# Mutating a nanobody against a bacterial BON domain-containing protein

The target is a bacterial BON domain-containing protein.

Target sequence: MKSDSEIKFHVEQALQSDRRFDAADISVAVQRGVVTLSGFARSQLERYQAEGAARRIWGVIGLVNEIKMGPASDGERAAPEPIRAAAPGLHRR

Starting nanobody, numbered sequentially along the chain: QVQLVETGGGLVQAGGSLRLSCVASGGNYVIEGMGWFRQAPGKERDFVAGIEIESGSTYYQDSVKGRFTISRDNAKNTVYLQMNSLKPEDTAVYYCKALQYPVDFPDYPTDVWGRGTLVTVSS

Folding the sequences together gives this model.
Amino acid sequence: MKSDSEIKFHVEQALQSDRRFDAADISVAVQRGVVTLSGFARSQLERYQAEGAARRIWGVIGLVNEIKMGPASDGERAAPEPIRAAAPGLHRR
Amino acid sequence: QVQLVETGGGLVQAGGSLRLSCVASGGNYVIEGMGWFRQAPGKERDFVAGIEIESGSTYYQDSVKGRFTISRDNAKNTVYLQMNSLKPEDTAVYYCKALQYPVDFPDYPTDVWGRGTLVTVSS
């Protein structure tokens, strides 16, 4: 198994590369393979999409979603470009 | 949500082989991936191998590469873990995990776990 730090890195890369939401206000913590997501999302859909992206990382054994609904008007922000050498999880589009 | 049932565990001598099976059943869900995790006594559950169901792409923990092979059946509802050259440190409960989503809600993937099957490798 990858270390908690490696899982954290791969989860962060997956969140940053996902074009469906902006990961700028989402924080990732990992302990014993359990990922905790915290921070803010602009919609309930984005909150769940972030959860799904994290669950696709191999090595994740559980997930705690503590993301809250954030301010509605932070402007439009493009998702980060996809990152090559993706995490050892399920393949993402 | 799908239901996962593992079989194939047992007692085997070091250097031996076992083949684990995990059968997924249930409707109204799509399975994106399936994989194997293991938990030895006093240790945390650890990733072993995974497979993307549609593409067939496989992933392995470094410690099992070359010894273990994950595969899927033609119907894509069963995955196998072929475990060769077994060592005492491979002794653990092996759990099947599936990442699935409801057909109508593809943005809501969830994990499903099996009950596990015990593999004991004696010296």

Every structure described here, and every gain, loss or lack of change in binding, is computed rather than measured.

## CDR3 and the neighbouring loops

Could tryptophan in place of the binder's Pro109 weaken the interaction with the target?

Result: Yes, it is predicted to weaken it greatly. Pro109, in CDR3, rests against Gly52 in a target helix, whereas the tryptophan design has no reliable bound pose. The double ring may be too large for so close an approach. The starting nanobody remains the baseline.

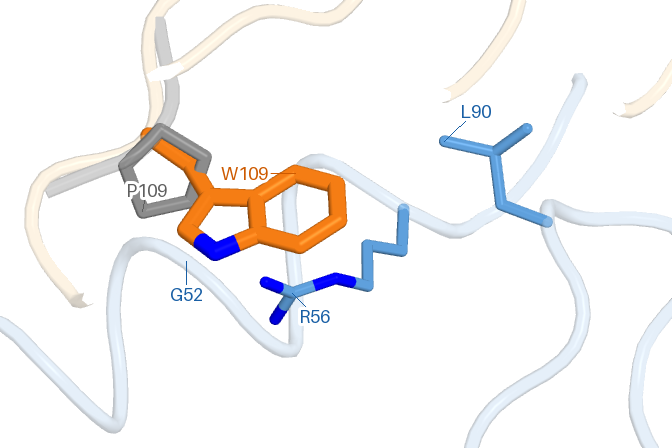
Tryptophan (orange) in place of Pro109 (gray), laid onto the earlier pose, with target Gly52, Arg56 and Leu90 in blue. The close-ups each come from a single predicted structure, whose polar contacts are dashed; a bond that most other predictions lack is treated as absent in the text.

Does a design with aspartate in place of Gly33 and glutamate in place of Leu99 gain or lose affinity?

Result: It loses much of its predicted affinity, so the baseline stays. Gly33 in CDR1 has no steady contact, while Leu99 in CDR3 lies against target Arg55 and Arg56. Acids might seem suited to arginines, yet this design cannot be placed with confidence. Leucine may be valuable for covering their hydrocarbon stems.

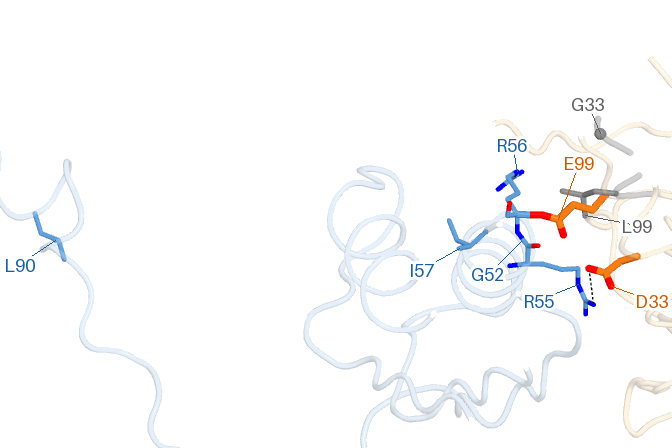
Glutamate in place of Leu99 and aspartate in place of Gly33, with target Gly52, Arg55, Arg56 and Ile57.

Do proline in place of Leu99 and glutamate in place of Asp111 give better affinity than the baseline has?

Result: No, predicted affinity is far poorer, and both mutations are dropped. In the baseline, CDR3's Asp111 forms a salt bridge with target Arg55, which Leu99 also touches. The new pose is uncertain. Proline could distort the loop, or the longer acid could misalign the salt bridge.

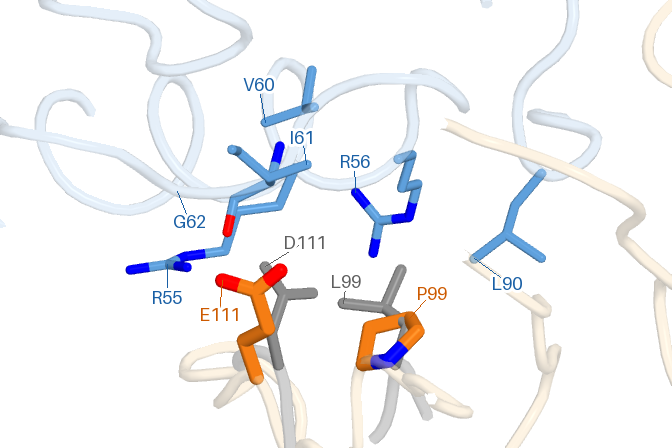
Proline in place of Leu99 and glutamate in place of Asp111, laid onto the earlier pose, with target Arg55, Arg56 and Val60.

Imagine the baseline with aspartate in place of Glu54 and proline in place of Tyr108. How would its affinity compare?

Result: It is expected to be lower, and the baseline holds. Glu54 in CDR2 makes no lasting contact, but Tyr108 in CDR3 leans on target Tyr48. No dependable pose emerges for the design. Proline may remove that packing or constrain the loop, though neither mutation is tested alone.

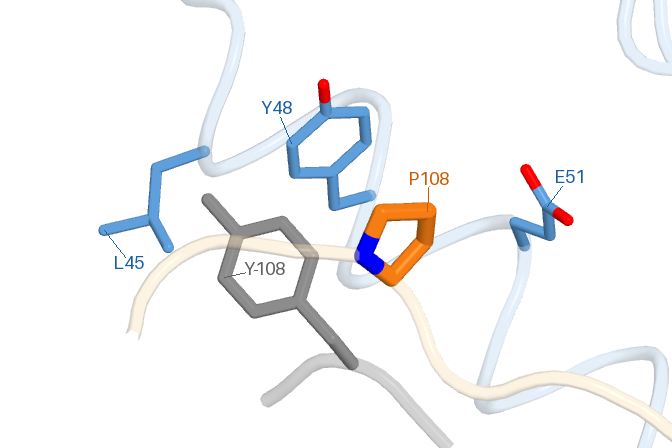
Proline in place of Tyr108, with target Leu45, Tyr48 and Glu51.

Could tyrosine in place of Gly35, together with glutamine in place of Leu99, weaken the interaction?

Result: Yes, a large loss is predicted, and neither is kept. Gly35 in CDR1 only grazes target Trp58, and the new contacts cannot be assigned reliably. Tyrosine may crowd that spot, while glutamine puts a polar group where leucine meets target Arg55 and Arg56.

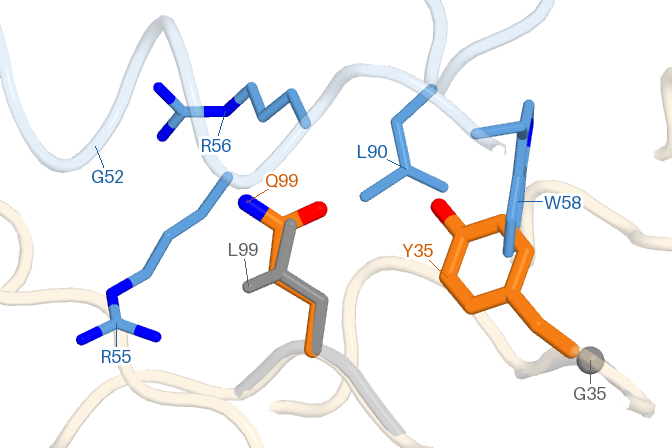
Glutamine in place of Leu99 and tyrosine in place of Gly35, laid onto the earlier pose, with target Arg55, Arg56 and Trp58.

Is affinity gained or lost with isoleucine in place of Leu99 and tyrosine in place of Asp107?

Result: Computed affinity falls sharply, leaving the baseline unchanged. Asp107 in CDR3 sits against target Leu45, and Leu99 against target Arg55 and Arg56, but the mutated binder has no convincing pose. Isoleucine is still hydrophobic, so its different branching, or the bulk of tyrosine, may be responsible.

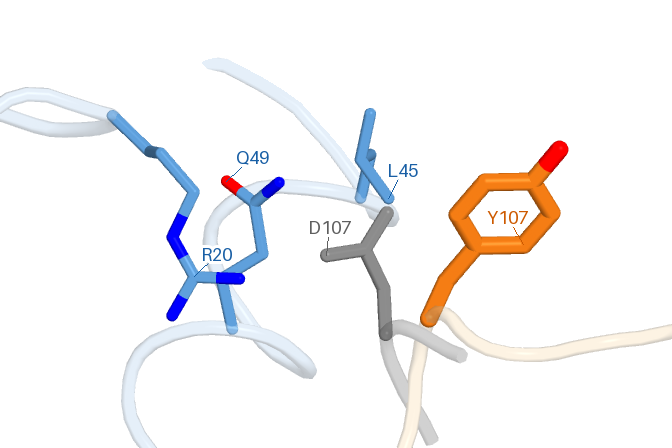
Tyrosine in place of Asp107, laid onto the earlier pose, with target Arg20, Leu45 and Gln49.

Do threonine in place of Gly33 and arginine in place of Tyr108 give better affinity than the baseline has?

Result: Yes, predicted affinity is better, and this design becomes the baseline. The pose shifts, and Thr33 meets target Trp58 where glycine had no steady partner. Arg108 lies against target Tyr48, as tyrosine did; arginine's flat, charged end often suits aromatic rings. The added CDR1 contact may help, but the gain belongs to the pair.

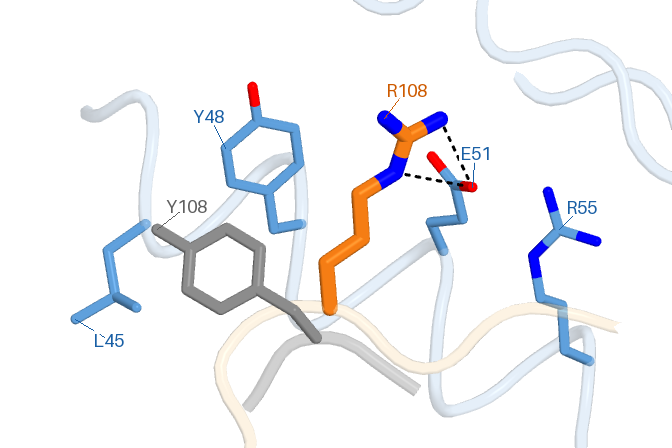
Arginine in place of Tyr108, with target Leu45, Tyr48, Glu51 and Arg55.

## Around target Trp58 and the helix arginines

Suppose the binder carries leucine in place of Gly50 and valine in place of Ile51. How would its affinity compare with the baseline's?

Result: It is predicted to be far lower, so both are discarded. The two original CDR2 residues just brush target Trp58, and the design has no trustworthy placement. Position 50 may lack room for a large side chain, although valine could also contribute.

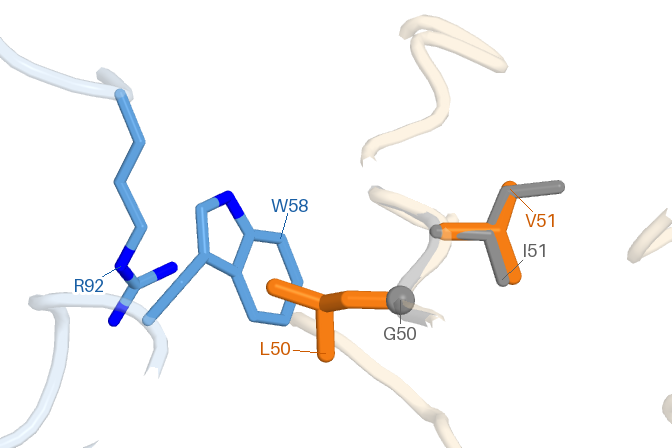
Leucine in place of Gly50 and valine in place of Ile51, laid onto the earlier pose, with target Trp58 and Arg92.

Could tryptophan in place of Gly50 and isoleucine in place of Tyr59 weaken the interaction?

Result: Yes, modelled binding is much weaker, and the baseline stands. Tyr59 in CDR2 rests against target Trp58, which Gly50 skims. With the new pose unresolved, crowding at position 50 is again plausible, as is poorer packing by isoleucine.

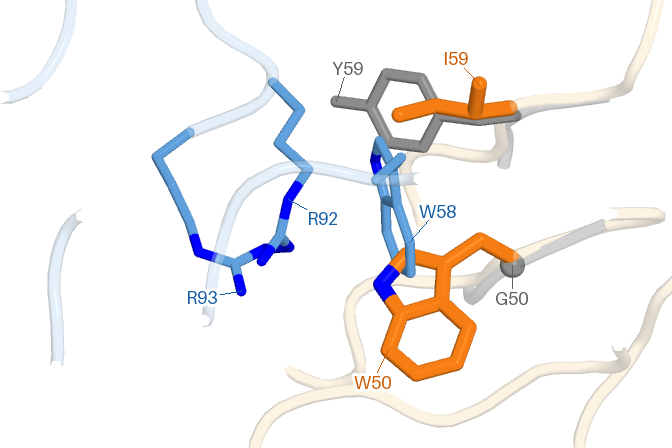
Isoleucine in place of Tyr59 and tryptophan in place of Gly50, laid onto the earlier pose, with target Trp58, Arg92 and Arg93.

Does the binder gain or lose affinity with tryptophan in place of Pro109 and tyrosine in place of Thr110?

Result: It is predicted to lose heavily, and neither mutation goes forward. In the baseline's CDR3, Pro109 covers target Gly52 and Thr110 hardly reaches target Arg55. No clear pose is found after the change. Tryptophan alone is damaging in the starting nanobody, so it may well explain this loss too.

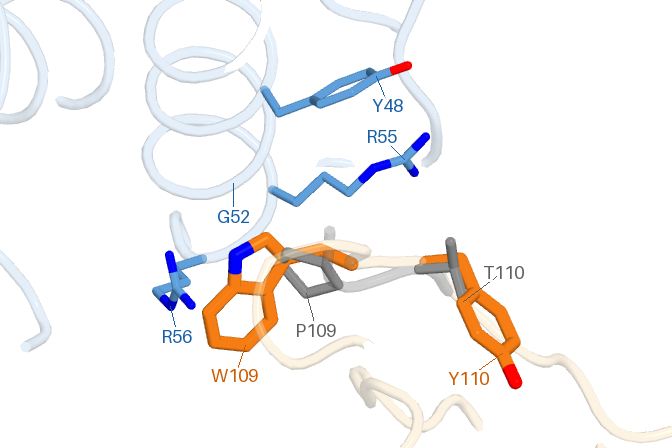
Tryptophan in place of Pro109 and tyrosine in place of Thr110, laid onto the earlier pose, with target Tyr48, Gly52, Arg55 and Arg56.

Does lysine in place of Leu99 give better affinity than the baseline has?

Result: No, computed affinity is far poorer, and leucine stays. The design cannot be positioned reliably. Lysine brings positive charge to a site that lies against target Arg55 and Arg56, so repulsion may compound a loss of leucine's fit. This single mutation shows that a change at position 99 can be enough by itself.

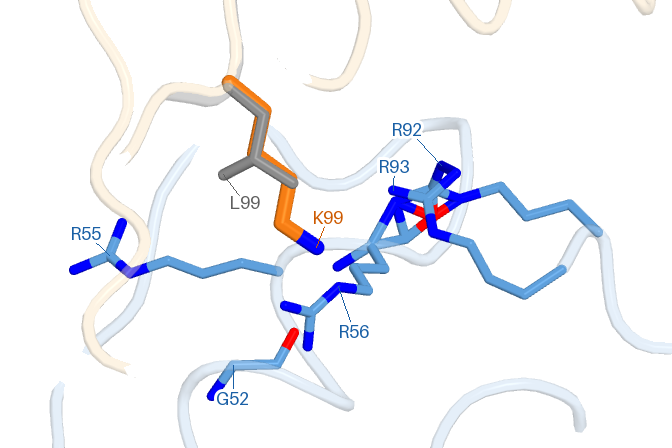
Lysine in place of Leu99, laid onto the earlier pose, with target Gly52, Arg55 and Arg56.

Imagine a design differing from the baseline only by isoleucine in place of Tyr59 and glutamine in place of Leu99. How would its affinity compare?

Result: It is expected to be much lower, and the design is set aside. Tyr59 lies against target Trp58 and Leu99 against target Arg55 and Arg56, while their replacements' contacts are uncertain. Disturbing either patch could account for the loss.

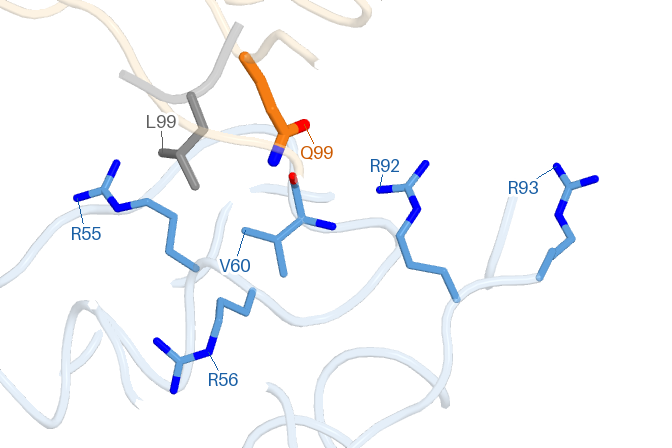
Glutamine in place of Leu99, with target Arg55, Arg56 and Val60.

Could methionine in place of Ile51 weaken the interaction?

Result: Unlikely; predicted binding stays about the same, and the baseline keeps isoleucine. Either side chain makes only glancing contact with target Trp58, which may be why this CDR2 position tolerates a hydrophobic exchange.

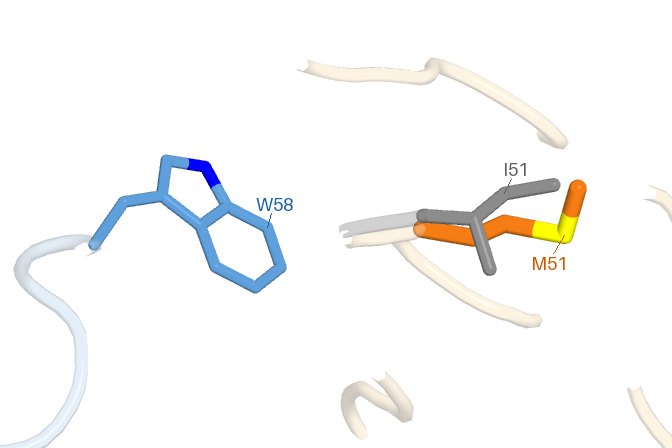
Methionine in place of Ile51, with target Trp58.

## Polar contacts of CDR1 and CDR3

Does phenylalanine in place of the binder's Glu32 bring a gain or a loss of affinity?

Result: It brings a large predicted loss, so glutamate is retained. Glu32 in CDR1 both lies against target Arg56 and forms a salt bridge with it. Phenylalanine keeps only the packing. The pose shifts and the binder's Pro109 picks up contact with target Arg55, apparently too little to make up for the charge pair.

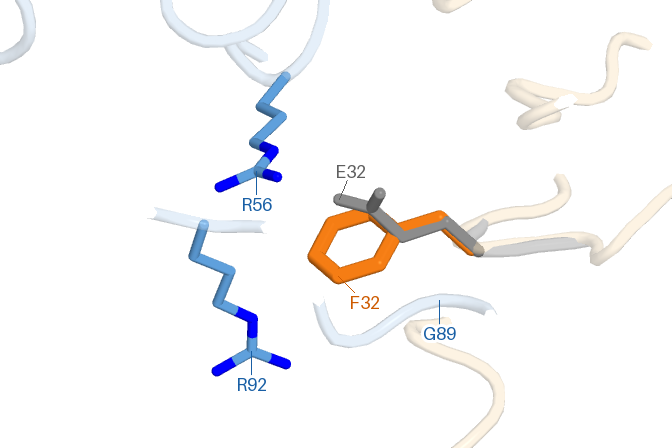
Phenylalanine in place of Glu32, with the old binder laid onto the new pose and target Arg56, Gly89 and Arg92 drawn.

Do tryptophan in place of Lys97 and tyrosine in place of Pro109 improve on the baseline's affinity?

Result: No, modelled affinity is far poorer, and both are dropped. Lys97 in CDR3 hydrogen-bonds to the backbone of target Val60, and Pro109 touches target Gly52. The design lacks a credible pose. Tryptophan probably cannot reproduce that bond, and tyrosine may be too bulky beside the helix.

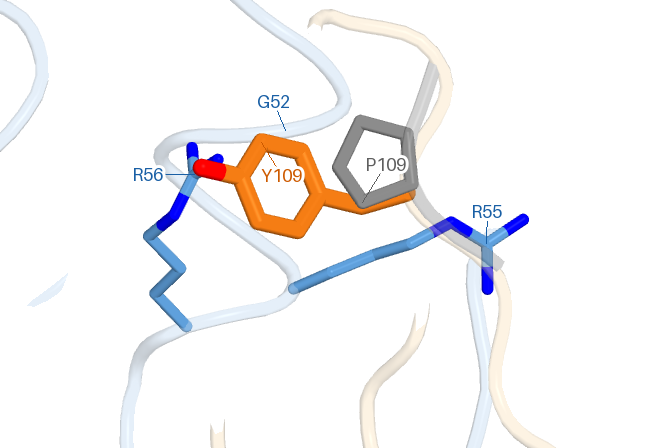
Tyrosine in place of Pro109, laid onto the earlier pose, with target Gly52, Arg55 and Arg56.

## Side chains facing target Trp58 and Gly52

Picture the baseline with only tryptophan in place of Tyr59. How would its affinity compare?

Result: It is predicted to be lower, so the baseline is unchanged. Both rings sit against target Trp58 from this CDR2 position, and the contacts do not explain the difference.

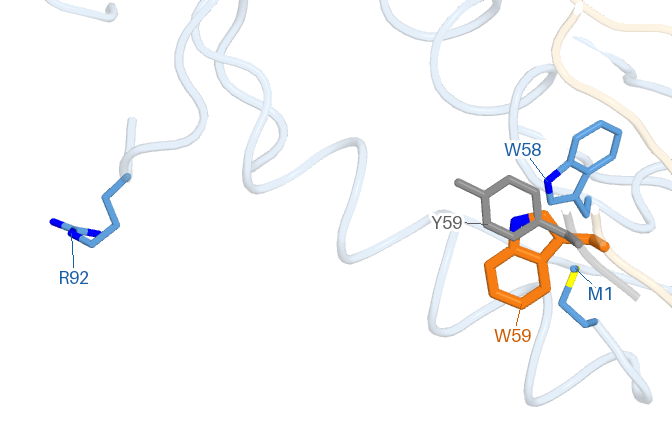
Tryptophan in place of Tyr59, with target Met1, Trp58 and Arg92.

Could leucine in place of Pro109 weaken the interaction?

Result: Unlikely; it is predicted to strengthen it, and this design becomes the baseline. Leu109 keeps the contact with target Gly52, reaches target Arg56 and forms a backbone hydrogen bond to target Arg55. Leucine may fill the space over glycine without an aromatic ring's bulk. Unlike proline, it also has a backbone NH that can donate a hydrogen bond.

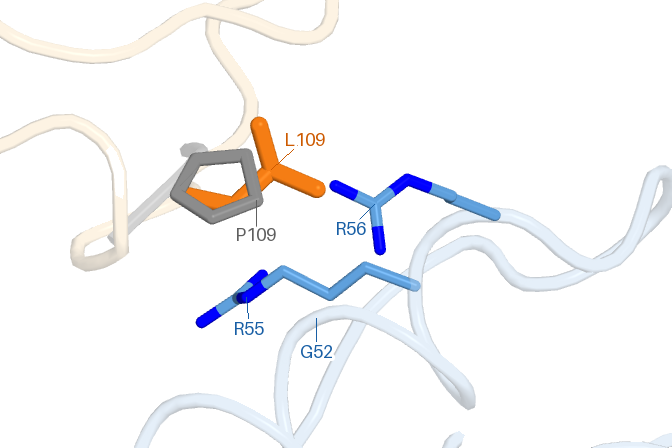
Leucine in place of Pro109, with target Gly52, Arg55 and Arg56.

Does a design with arginine in place of Tyr59 and isoleucine in place of Leu109 gain or lose affinity?

Result: It gains predicted affinity, and both mutations are kept. Ile109 preserves leucine's contacts, including the hydrogen bond, and adds packing against target Arg55. Arg59 still lies against target Trp58, though near the like charge of target Lys2. A closer fit at 109 may outweigh that repulsion, but neither mutation's share is isolated.

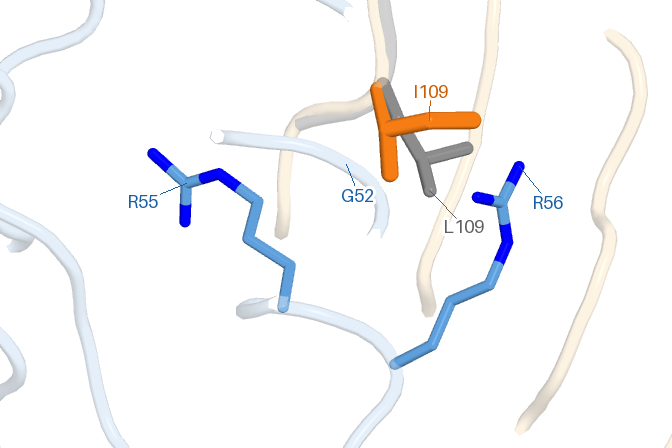
Isoleucine in place of Leu109, with the old binder laid onto the new pose and target Gly52, Arg55 and Arg56 drawn.

## The whole interface

The best design overall carries Thr33, Arg59, Arg108 and Ile109. Its interface is modelled with confidence, and it is predicted to bind far better than the starting nanobody.

Final sequence: QVQLVETGGGLVQAGGSLRLSCVASGGNYVIETMGWFRQAPGKERDFVAGIEIESGSTRYQDSVKGRFTISRDNAKNTVYLQMNSLKPEDTAVYYCKALQYPVDFPDRITDVWGRGTLVTVSS

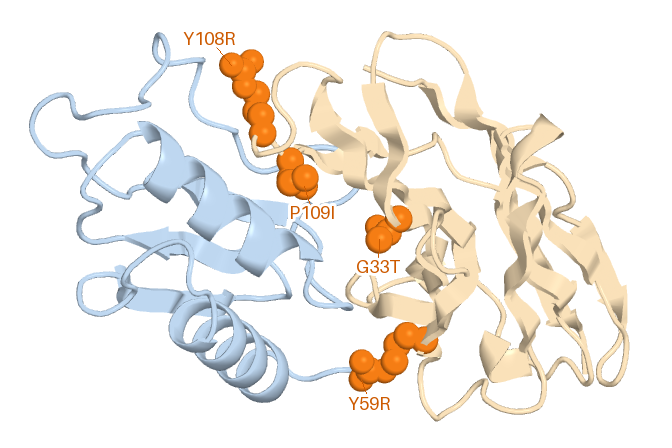
The final complex, with the target pale blue, the binder pale orange and side chains that differ from the start as orange spheres.

What does this target want from a binder? Along the target helix bearing Gly52, Arg55 and Arg56, the predictions favor aliphatic side chains backed by acids. On the binder, that means leucine at 99, leucine or isoleucine at 109, and Glu32 and Asp111 to pair with the two arginines.

The favored design also surrounds target Trp58 with Thr33, Phe47 and Arg59, and keeps Lys97 bonded to the backbone of target Val60. Its framework aromatics Phe37 and Trp113 cover target Ile61, and its Asp107 pairs with target Arg20, though none of these is tested alone.

The predictions argue against lysine at binder position 99, phenylalanine in place of the acid at 32, and tryptophan at 59 or 109. Less certainly, because the evidence comes from paired mutations, they discourage other replacements of Leu99, large side chains at Gly35 or Gly50, tryptophan at 97, proline at 108 and tyrosine at 109.